Mutating a Minibinder Against a Bacterial Zeta Toxin Domain-Containing Protein

The target is a bacterial zeta toxin domain-containing protein.

Target sequence: MEKNIFIIAGANGSGKTTFINVFNKNKGLAFVNADEIAKALSPSDLNKKRIEAGKIFLKNIYDYLSKSISFIIETTLSGKYIKKIIKESKDRGYNVIIIYIFTDNPSINFRRIKGRVLKGGHDIPKSDVVRRFERSRNLFWKEYKDMANEWFLFYNGEDDFEEIAYFKENYLTVLNEFLYKQFGGSI

Starting binder sequence: MELVDVSKLSPAGQREYRRRFRIVRRAVAAYQDRHGLEGLRAFAEAQVRKYNLPDNSLRMLLLFYE

Computed backbone of the complex, before any changes:
């Protein structure tokens, strides 16, 4: 009955994929990875491949919207394209839920990204990791959270995920004031 | 349901909270692998109670595994 779009968001290396694997284990939701859009924004990519990947990504999203099915998007929230998707989803009666995952500093994200390179992932310079970390967090806090119907803030430290705060039914609940304020929240 | 502000626990209390949550999370994950969703909520509630965890923990367990 209720149509949900789950936007699982955070900087690269924040643990988005790990979160999705646990979260979606028994929900069976369709899943769209926003990495293809990020690859299409890289100036080193072939324009033809970039345009085609972007078209496929958007086609899959609009296909899900037309079928009125709930689905998951994994994204950094560091670009503007998700705003359009959110607006279109709301126009179609979707409940928009953002789950934002952060760590307490960019150095933790850098180590996780470097570990992926050692396992065959693509290397990203440290300065780019820091810039994307800040852009992602700032866009969520200043813009995207206000576009969502519900949002949830999770911390991914060295152990398990921890729920820091959530906004649901027009009410904010803070479960870890120290981390909430460190992220940029106010009481 | 009793939610707590984890940051207001002592440093030792926060470490113990995280330690106990890990034990319970692994037990609930193993339960789900073995039994699926049948009885999962009741098992998770019992584990949270057994380890004196706040409802913060139950909330996360149900979000992840139910």
């Amino acid at each position: 009955m209720e149509k949900n779009i789950f936007i699982i968001a955070g900087a690269n290396g924040s643990g988005k994929t790990t979160f999705i694997n646990v979260f979606n284990k028994n929900k069976g939701l369709a899943f769209v990875n926003a990495d293809e859009i990020a690859k299409a924004l890289s100036p080193s990519d072939l324009n033809k491949k970039r345009i085609e990947a972007g078209k496929i990504f958007l086609k899959n999203i609009y296909d899900y919207l037309s079928k009125s099915i709930s689905f998951i998007i994994e994204t950094t929230l560091s670009g503007k394209y998700i705003k359009k998707i959110i607006k279109e989803s709301k126009d179609r009666g979707y409940n928009v839920i953002i789950i934002y995952i952060f760590t307490d500093n960019p150095s933790i994200n850098f180590r996780r990204i470097k570990g992926r390179v050692l396992k065959g992932g693509h290397d990203i310079p440290k300065s780019d990791v820091v810039r994307r970390f800040e852009r992602s967090r700032n866009l969520f806090w200043k813009e995207y959270k206000d576009m969502a119907n519900e949002w949830f803030l999770f911390y991914n430290g060295e152990d398990d995920f921890e729920e820091i705060a959530y906004f649901k039914e027009n009410y904010l609940t803070v479960l870890n004031e120290f981390l909430y304020k460190q992220f940029g929240g106010s009481i | 349901m009793e939610l707590v502000d984890v940051s207001k626990l002592s440093p030792a209390g926060q470490r113990e909270y995280r330690r106990r949550f890990r034990i319970v999370r692994r037990a609930v994950a193993a339960y789900q692998d073995r039994h699926g969703l049948e009885g999962l909520r009741a098992f998770a509630e019992a584990q949270v109670r057994k380890y004196n965890l706040p409802d913060n923990s139950l909330r996360m367990l149900l979000l992840f595994y139910e």

Every structure and binding effect described here is predicted by computation, not measured.

The starting binder is the initial reference. Mutating its leucine 37 to glutamine, methionine 60 to lysine and tyrosine 65 to glutamate has a strongly negative predicted effect. No reliable complex emerges. Met60 lay against the target's Phe154 and Phe161, and Tyr65 against its Val22, so placing charges on these nonpolar surfaces is a plausible cause.

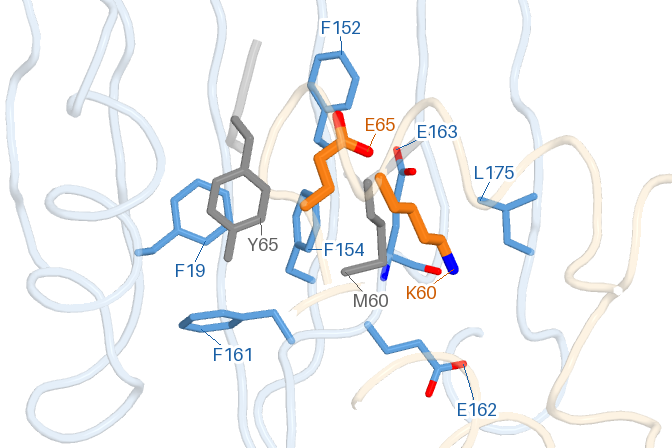
Methionine 60 to lysine and tyrosine 65 to glutamate, overlaid on the earlier pose near target Phe154 and Phe161, with old side chains gray, new ones orange and target residues blue. Throughout, dashed lines are the polar contacts of just the one model drawn; only those that persist from model to model count as bonds in the text.

A variant with leucine 3 to glutamate, methionine 60 to proline and phenylalanine 64 to isoleucine is predicted to bind far more weakly. Its position on the target is again uncertain. Proline may disrupt the binder's third helix, where Phe64 covered target Phe19, Val22 and Phe161, while glutamate is a poor substitute for Leu3 against target Leu175.

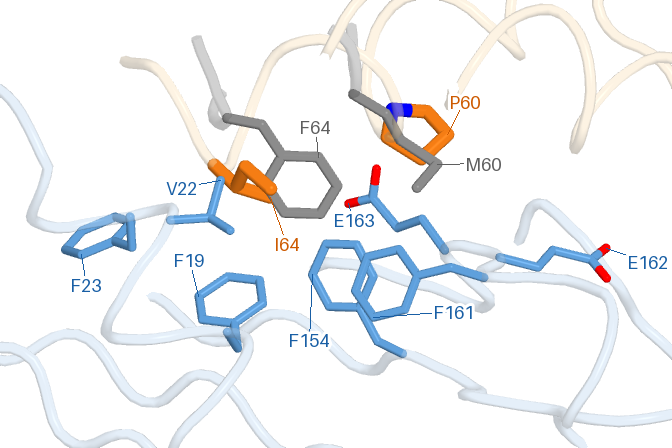
Phenylalanine 64 to isoleucine and methionine 60 to proline, near target Phe19, Val22, Phe154 and Phe161.

For phenylalanine 64 to methionine with glutamate 66 to glutamine, the predicted effect is positive. Met64 meets the same target residues as before, and Gln66 still only grazes target Lys27. The binder's Leu63 loses a backbone hydrogen bond to that lysine but reaches target Phe152, and its Leu37 settles against target Asn26. Flexible methionine may let the helix seat better, though neither mutation is tested alone. This variant becomes the reference.

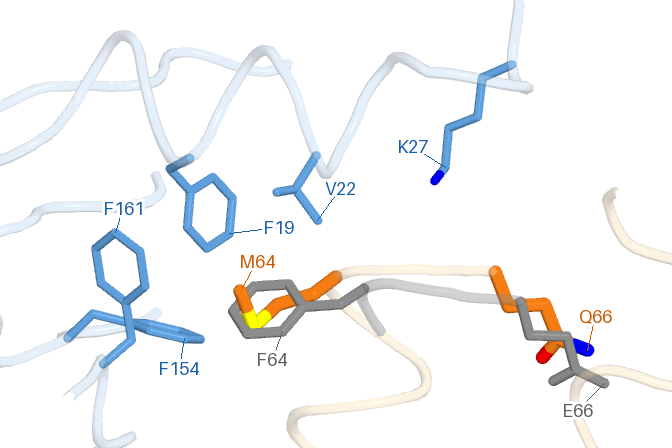
Phenylalanine 64 to methionine and glutamate 66 to glutamine, with target Phe19, Val22, Lys27 and Phe161.

Combining valine 4 to isoleucine, serine 7 to lysine and tyrosine 65 to glutamine gives much weaker predicted binding. No dependable pose is found. Ser7, in the binder's opening loop, hydrogen-bonded to the backbone of target Glu177 and Phe178, a close fit that long lysine probably cannot copy. Losing the Tyr65 ring beside target Val22 may also contribute.

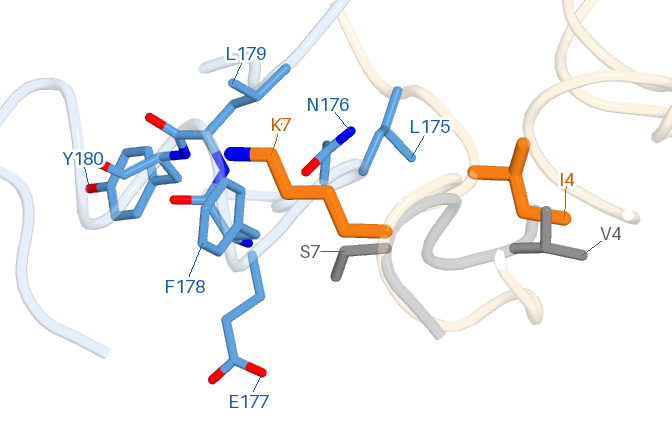
Serine 7 to lysine and valine 4 to isoleucine, overlaid on the earlier pose beside target Leu175 through Tyr180.

With valine 6 to isoleucine, glutamine 32 to aspartate, methionine 60 to phenylalanine and leucine 63 to phenylalanine, the binder is predicted to bind more tightly. Phe60 rests on target Phe154 and Phe161, while Phe63 adds target Phe23 and Ile99 to its contacts with Phe152 and Phe154. Rings plausibly fill this aromatic patch better. Asp32 forms a salt bridge with target Lys25, and Ile6 preserves the backbone hydrogen bond to target Leu175. All four mutations pass into the new reference.

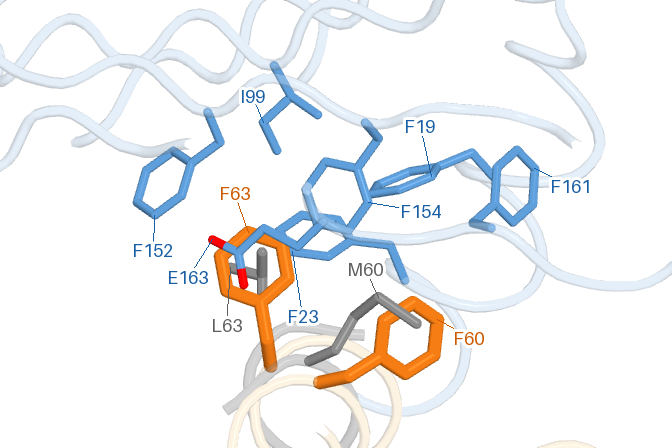
Leucine 63 and methionine 60 to phenylalanine, among target Phe23, Ile99, Phe152, Phe154 and Phe161.

Phenylalanine 21 to arginine, alanine 42 to proline and phenylalanine 43 to tyrosine together have a positive predicted effect. On the binder's first helix, Phe21 leaned against target Asp160, whereas Arg21 forms salt bridges with target Asp159 and Glu162. This charge match is the likeliest explanation, since binder positions 42 and 43 make no lasting target contact. The variant takes over as the reference.

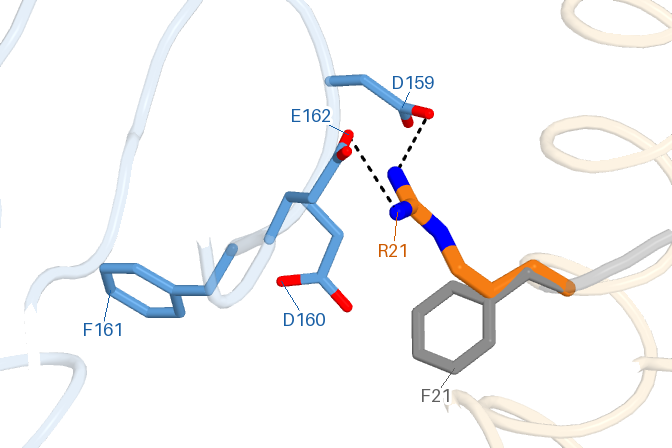
Phenylalanine 21 to arginine, beside target Asp159, Asp160, Phe161 and Glu162.

The predicted effect of aspartate 33 to serine with phenylalanine 63 to glutamate is strongly negative. Asp33 only brushed target Lys25, but Phe63 was central to the hydrophobic patch, and Glu63 keeps none of its contacts. A carboxylate is costly to bury among phenylalanines, so this mutation probably dominates.

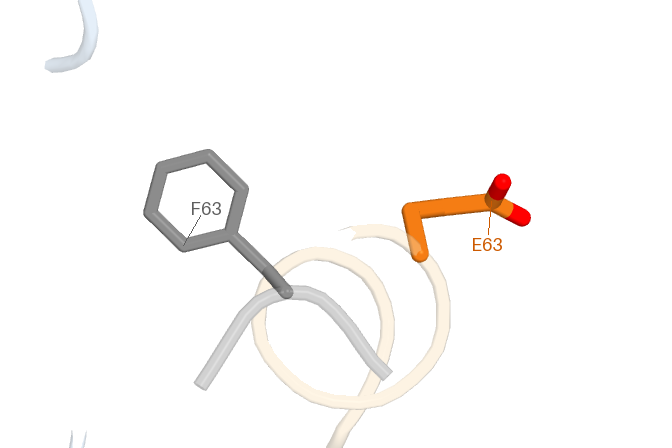
Phenylalanine 63 to glutamate, with the old binder overlaid on the new pose and no target residue near enough to draw.

A variant carrying leucine 3 to aspartate, aspartate 32 to serine, methionine 64 to tyrosine and tyrosine 65 to leucine is predicted to bind more weakly. Asp3 abandons target Tyr166 and Leu175, Ser32 lacks the salt bridge to target Lys25, and Leu65 no longer covers target Val22. Tyr64 additionally reaches target Phe161, but this apparently does not offset the losses.

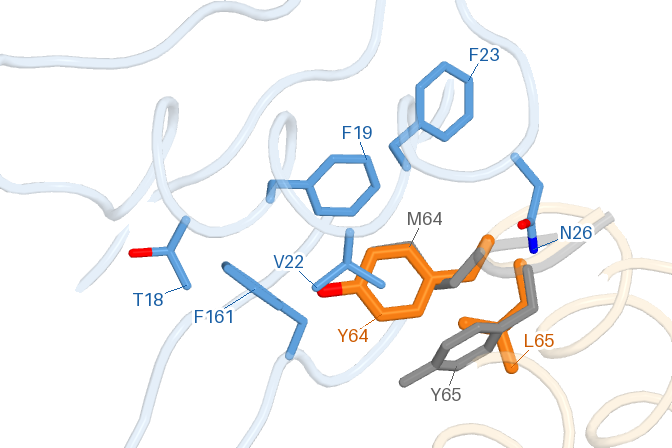
Methionine 64 to tyrosine and tyrosine 65 to leucine, near target Phe19, Val22, Phe23 and Asn26.

Changing arginine 18 to histidine, phenylalanine 63 to tryptophan and methionine 64 to tyrosine has a negative predicted effect. The larger rings keep their hydrophobic partners, and Trp63 adds target Phe19. However, the shorter, mostly neutral His18 loses the salt bridge to target Glu162, and neighboring Arg21 loses its own bridges. Weaker charge pairing may be responsible, though crowding by the rings cannot be excluded.

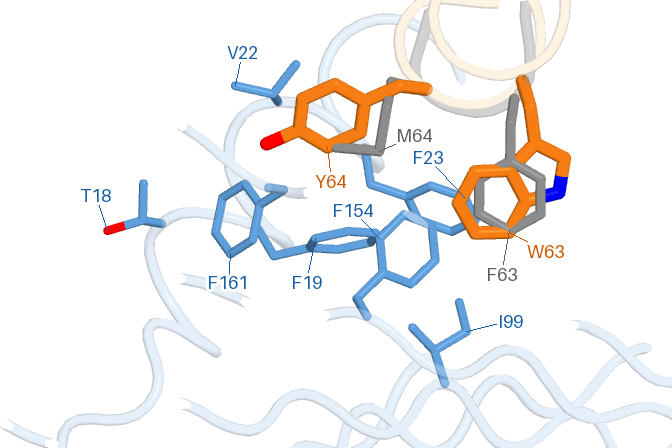
Phenylalanine 63 to tryptophan and methionine 64 to tyrosine, against target Phe19, Val22, Phe23 and Phe154.

Predicted binding is far weaker with serine 7 to tyrosine, arginine 21 to lysine and glutamine 66 to glutamate. Tyr7 touches target Asn176, Phe178 and Leu179 but lacks serine's hydrogen bonds, and the backbone bond between binder Ile6 and target Leu175 disappears. Lys21 finds no steady partner, suggesting that arginine's reach and broad guanidinium group offer more than charge alone. Binder position 66 stays peripheral.

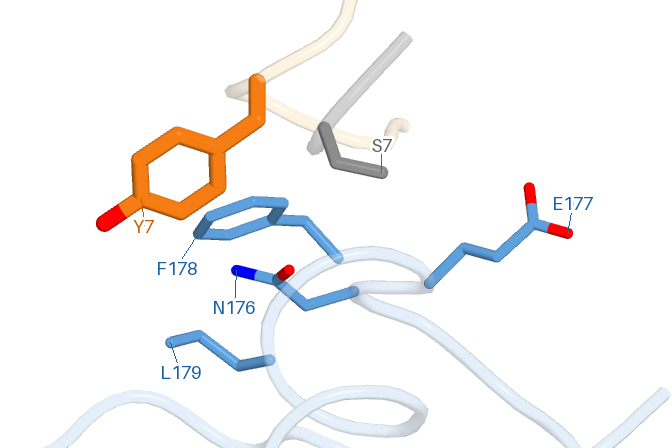
Serine 7 to tyrosine, beside target Asn176, Glu177, Phe178 and Leu179.

Mutating isoleucine 6 to leucine, arginine 21 to asparagine, glycine 36 to asparagine and asparagine 56 to methionine has a large negative predicted effect. The complex cannot be placed with confidence. Neutral asparagine cannot replace the salt bridges of Arg21, but earlier designs kept their pose without them, so the other mutations may share responsibility.

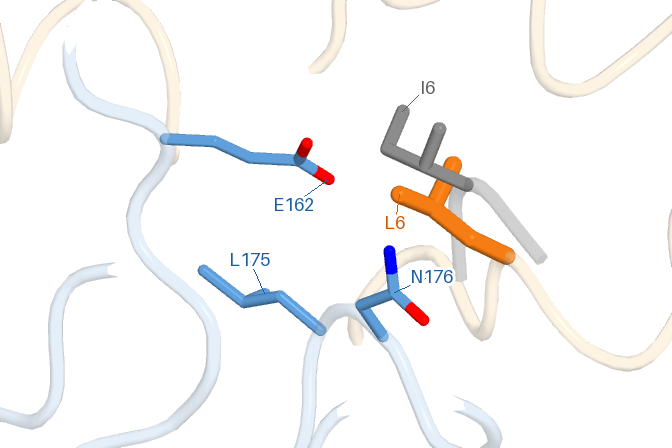
Isoleucine 6 to leucine, near target Glu162, Leu175 and Asn176.

Aspartate 5 to lysine with methionine 64 to leucine is predicted to bind much more weakly. Lys5 replaces an apparent repulsion with a salt bridge to target Glu177. Yet the Asp5 hydrogen bond to that residue's backbone is lost, along with the bond from binder Ser7 to target Phe178 and the bridge from binder Lys8 to Glu177. Leu64 also falls short of target Phe23. Repairing one charge mismatch may thus dismantle a more useful network.

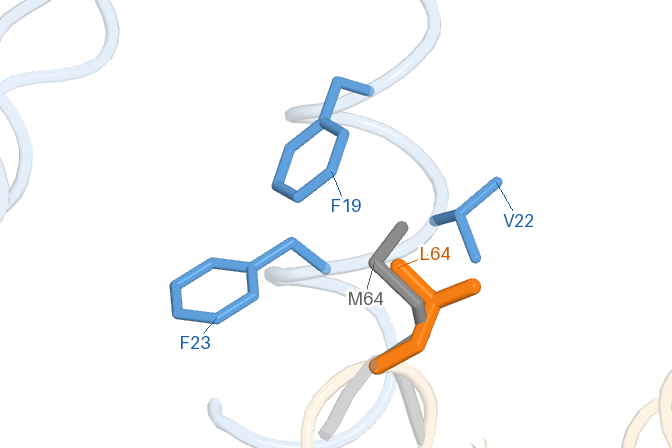
Methionine 64 to leucine, with target Phe19, Val22 and Phe23.

Aspartate 32 to glutamine with leucine 37 to valine leaves predicted binding essentially unchanged. Gln32 gives up the salt bridge to target Lys25, but the binder's adjacent Asp33 takes it over, which may compensate. The smaller Val37 makes only slight contact with target Asn26. The reference is retained.

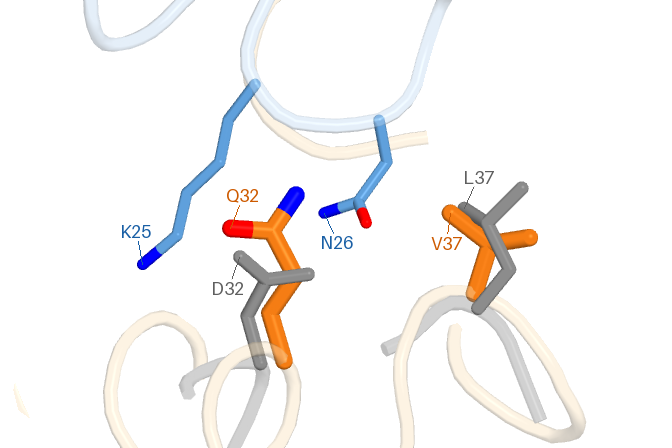
Aspartate 32 to glutamine and leucine 37 to valine, beside target Lys25 and Asn26.

For arginine 25 to histidine with phenylalanine 60 to tyrosine, the predicted effect is about neutral. The binder's His25 holds target Asp160 by a hydrogen bond instead of a salt bridge. Tyr60 keeps the ring contacts with target Phe154 and Phe161 and adds a hydrogen bond to Asp160. Gains and losses may cancel, and the reference stands.

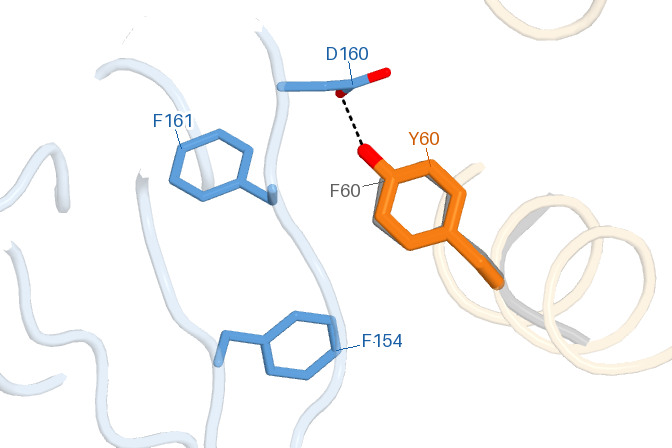
Phenylalanine 60 to tyrosine, with target Phe154, Asp160 and Phe161.

Aspartate 5 to leucine with isoleucine 6 to threonine has a strongly negative predicted effect. Thr6 still hydrogen-bonds to the backbone of target Leu175, but Leu5 has no stable contact. Binder Leu3 leaves target Leu175 and Ser7 leaves target Phe178, despite new nonpolar contacts from binder Met1. The loop appears to shift without Asp5, although Thr6 may contribute.

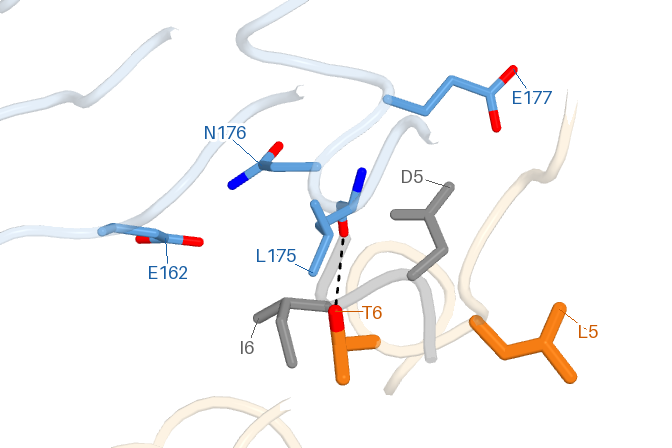
Isoleucine 6 to threonine and aspartate 5 to leucine, near target Leu175, Asn176 and Glu177.

The best design is therefore the reference established when Arg21, Pro42 and Tyr43 were introduced. It has a confidently modelled interface and is predicted to bind far more tightly than the starting binder.

Final binder sequence: MELVDISKLSPAGQREYRRRRRIVRRAVAAYDDRHGLEGLRPYAEAQVRKYNLPDNSLRFLLFMYQ

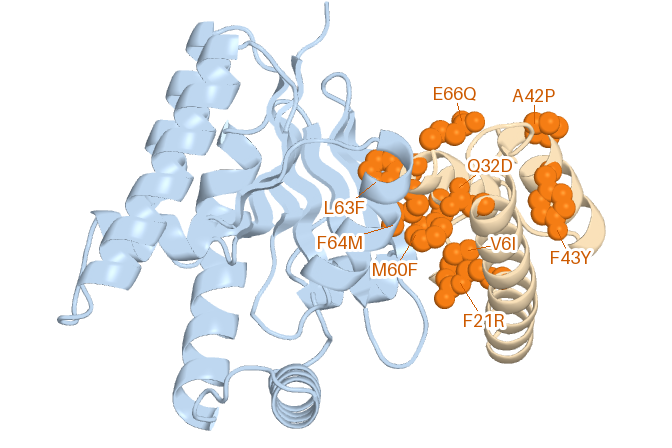
The final complex, with the target pale blue, the binder pale orange and side chains that differ from the start as orange spheres.

The predictions favor a binder whose third helix covers the target's hydrophobic patch around Phe19, Val22, Phe23, Phe152, Phe154 and Phe161. Suitable binder residues are phenylalanine or tyrosine at 60, phenylalanine at 63, methionine at 64 and tyrosine at 65. Variants with charges at 60, 63 or 65, or proline at 60, fare badly, and extra bulk at 63 and 64 brings no evident benefit.

The target's acidic Asp159, Asp160 and Glu162 favor arginines on the first helix, particularly at binder positions 18 and 21, while position 25 appears more tolerant. An aspartate at binder position 32 or 33 can serve target Lys25. Along target Leu175 through Phe178, the predictions favor keeping the binder's nonpolar Leu3 and its hydrogen-bonding Asp5 and Ser7, and avoiding bulkier or charge-reversed replacements. Because mutations were made in groups, these individual preferences remain inferences.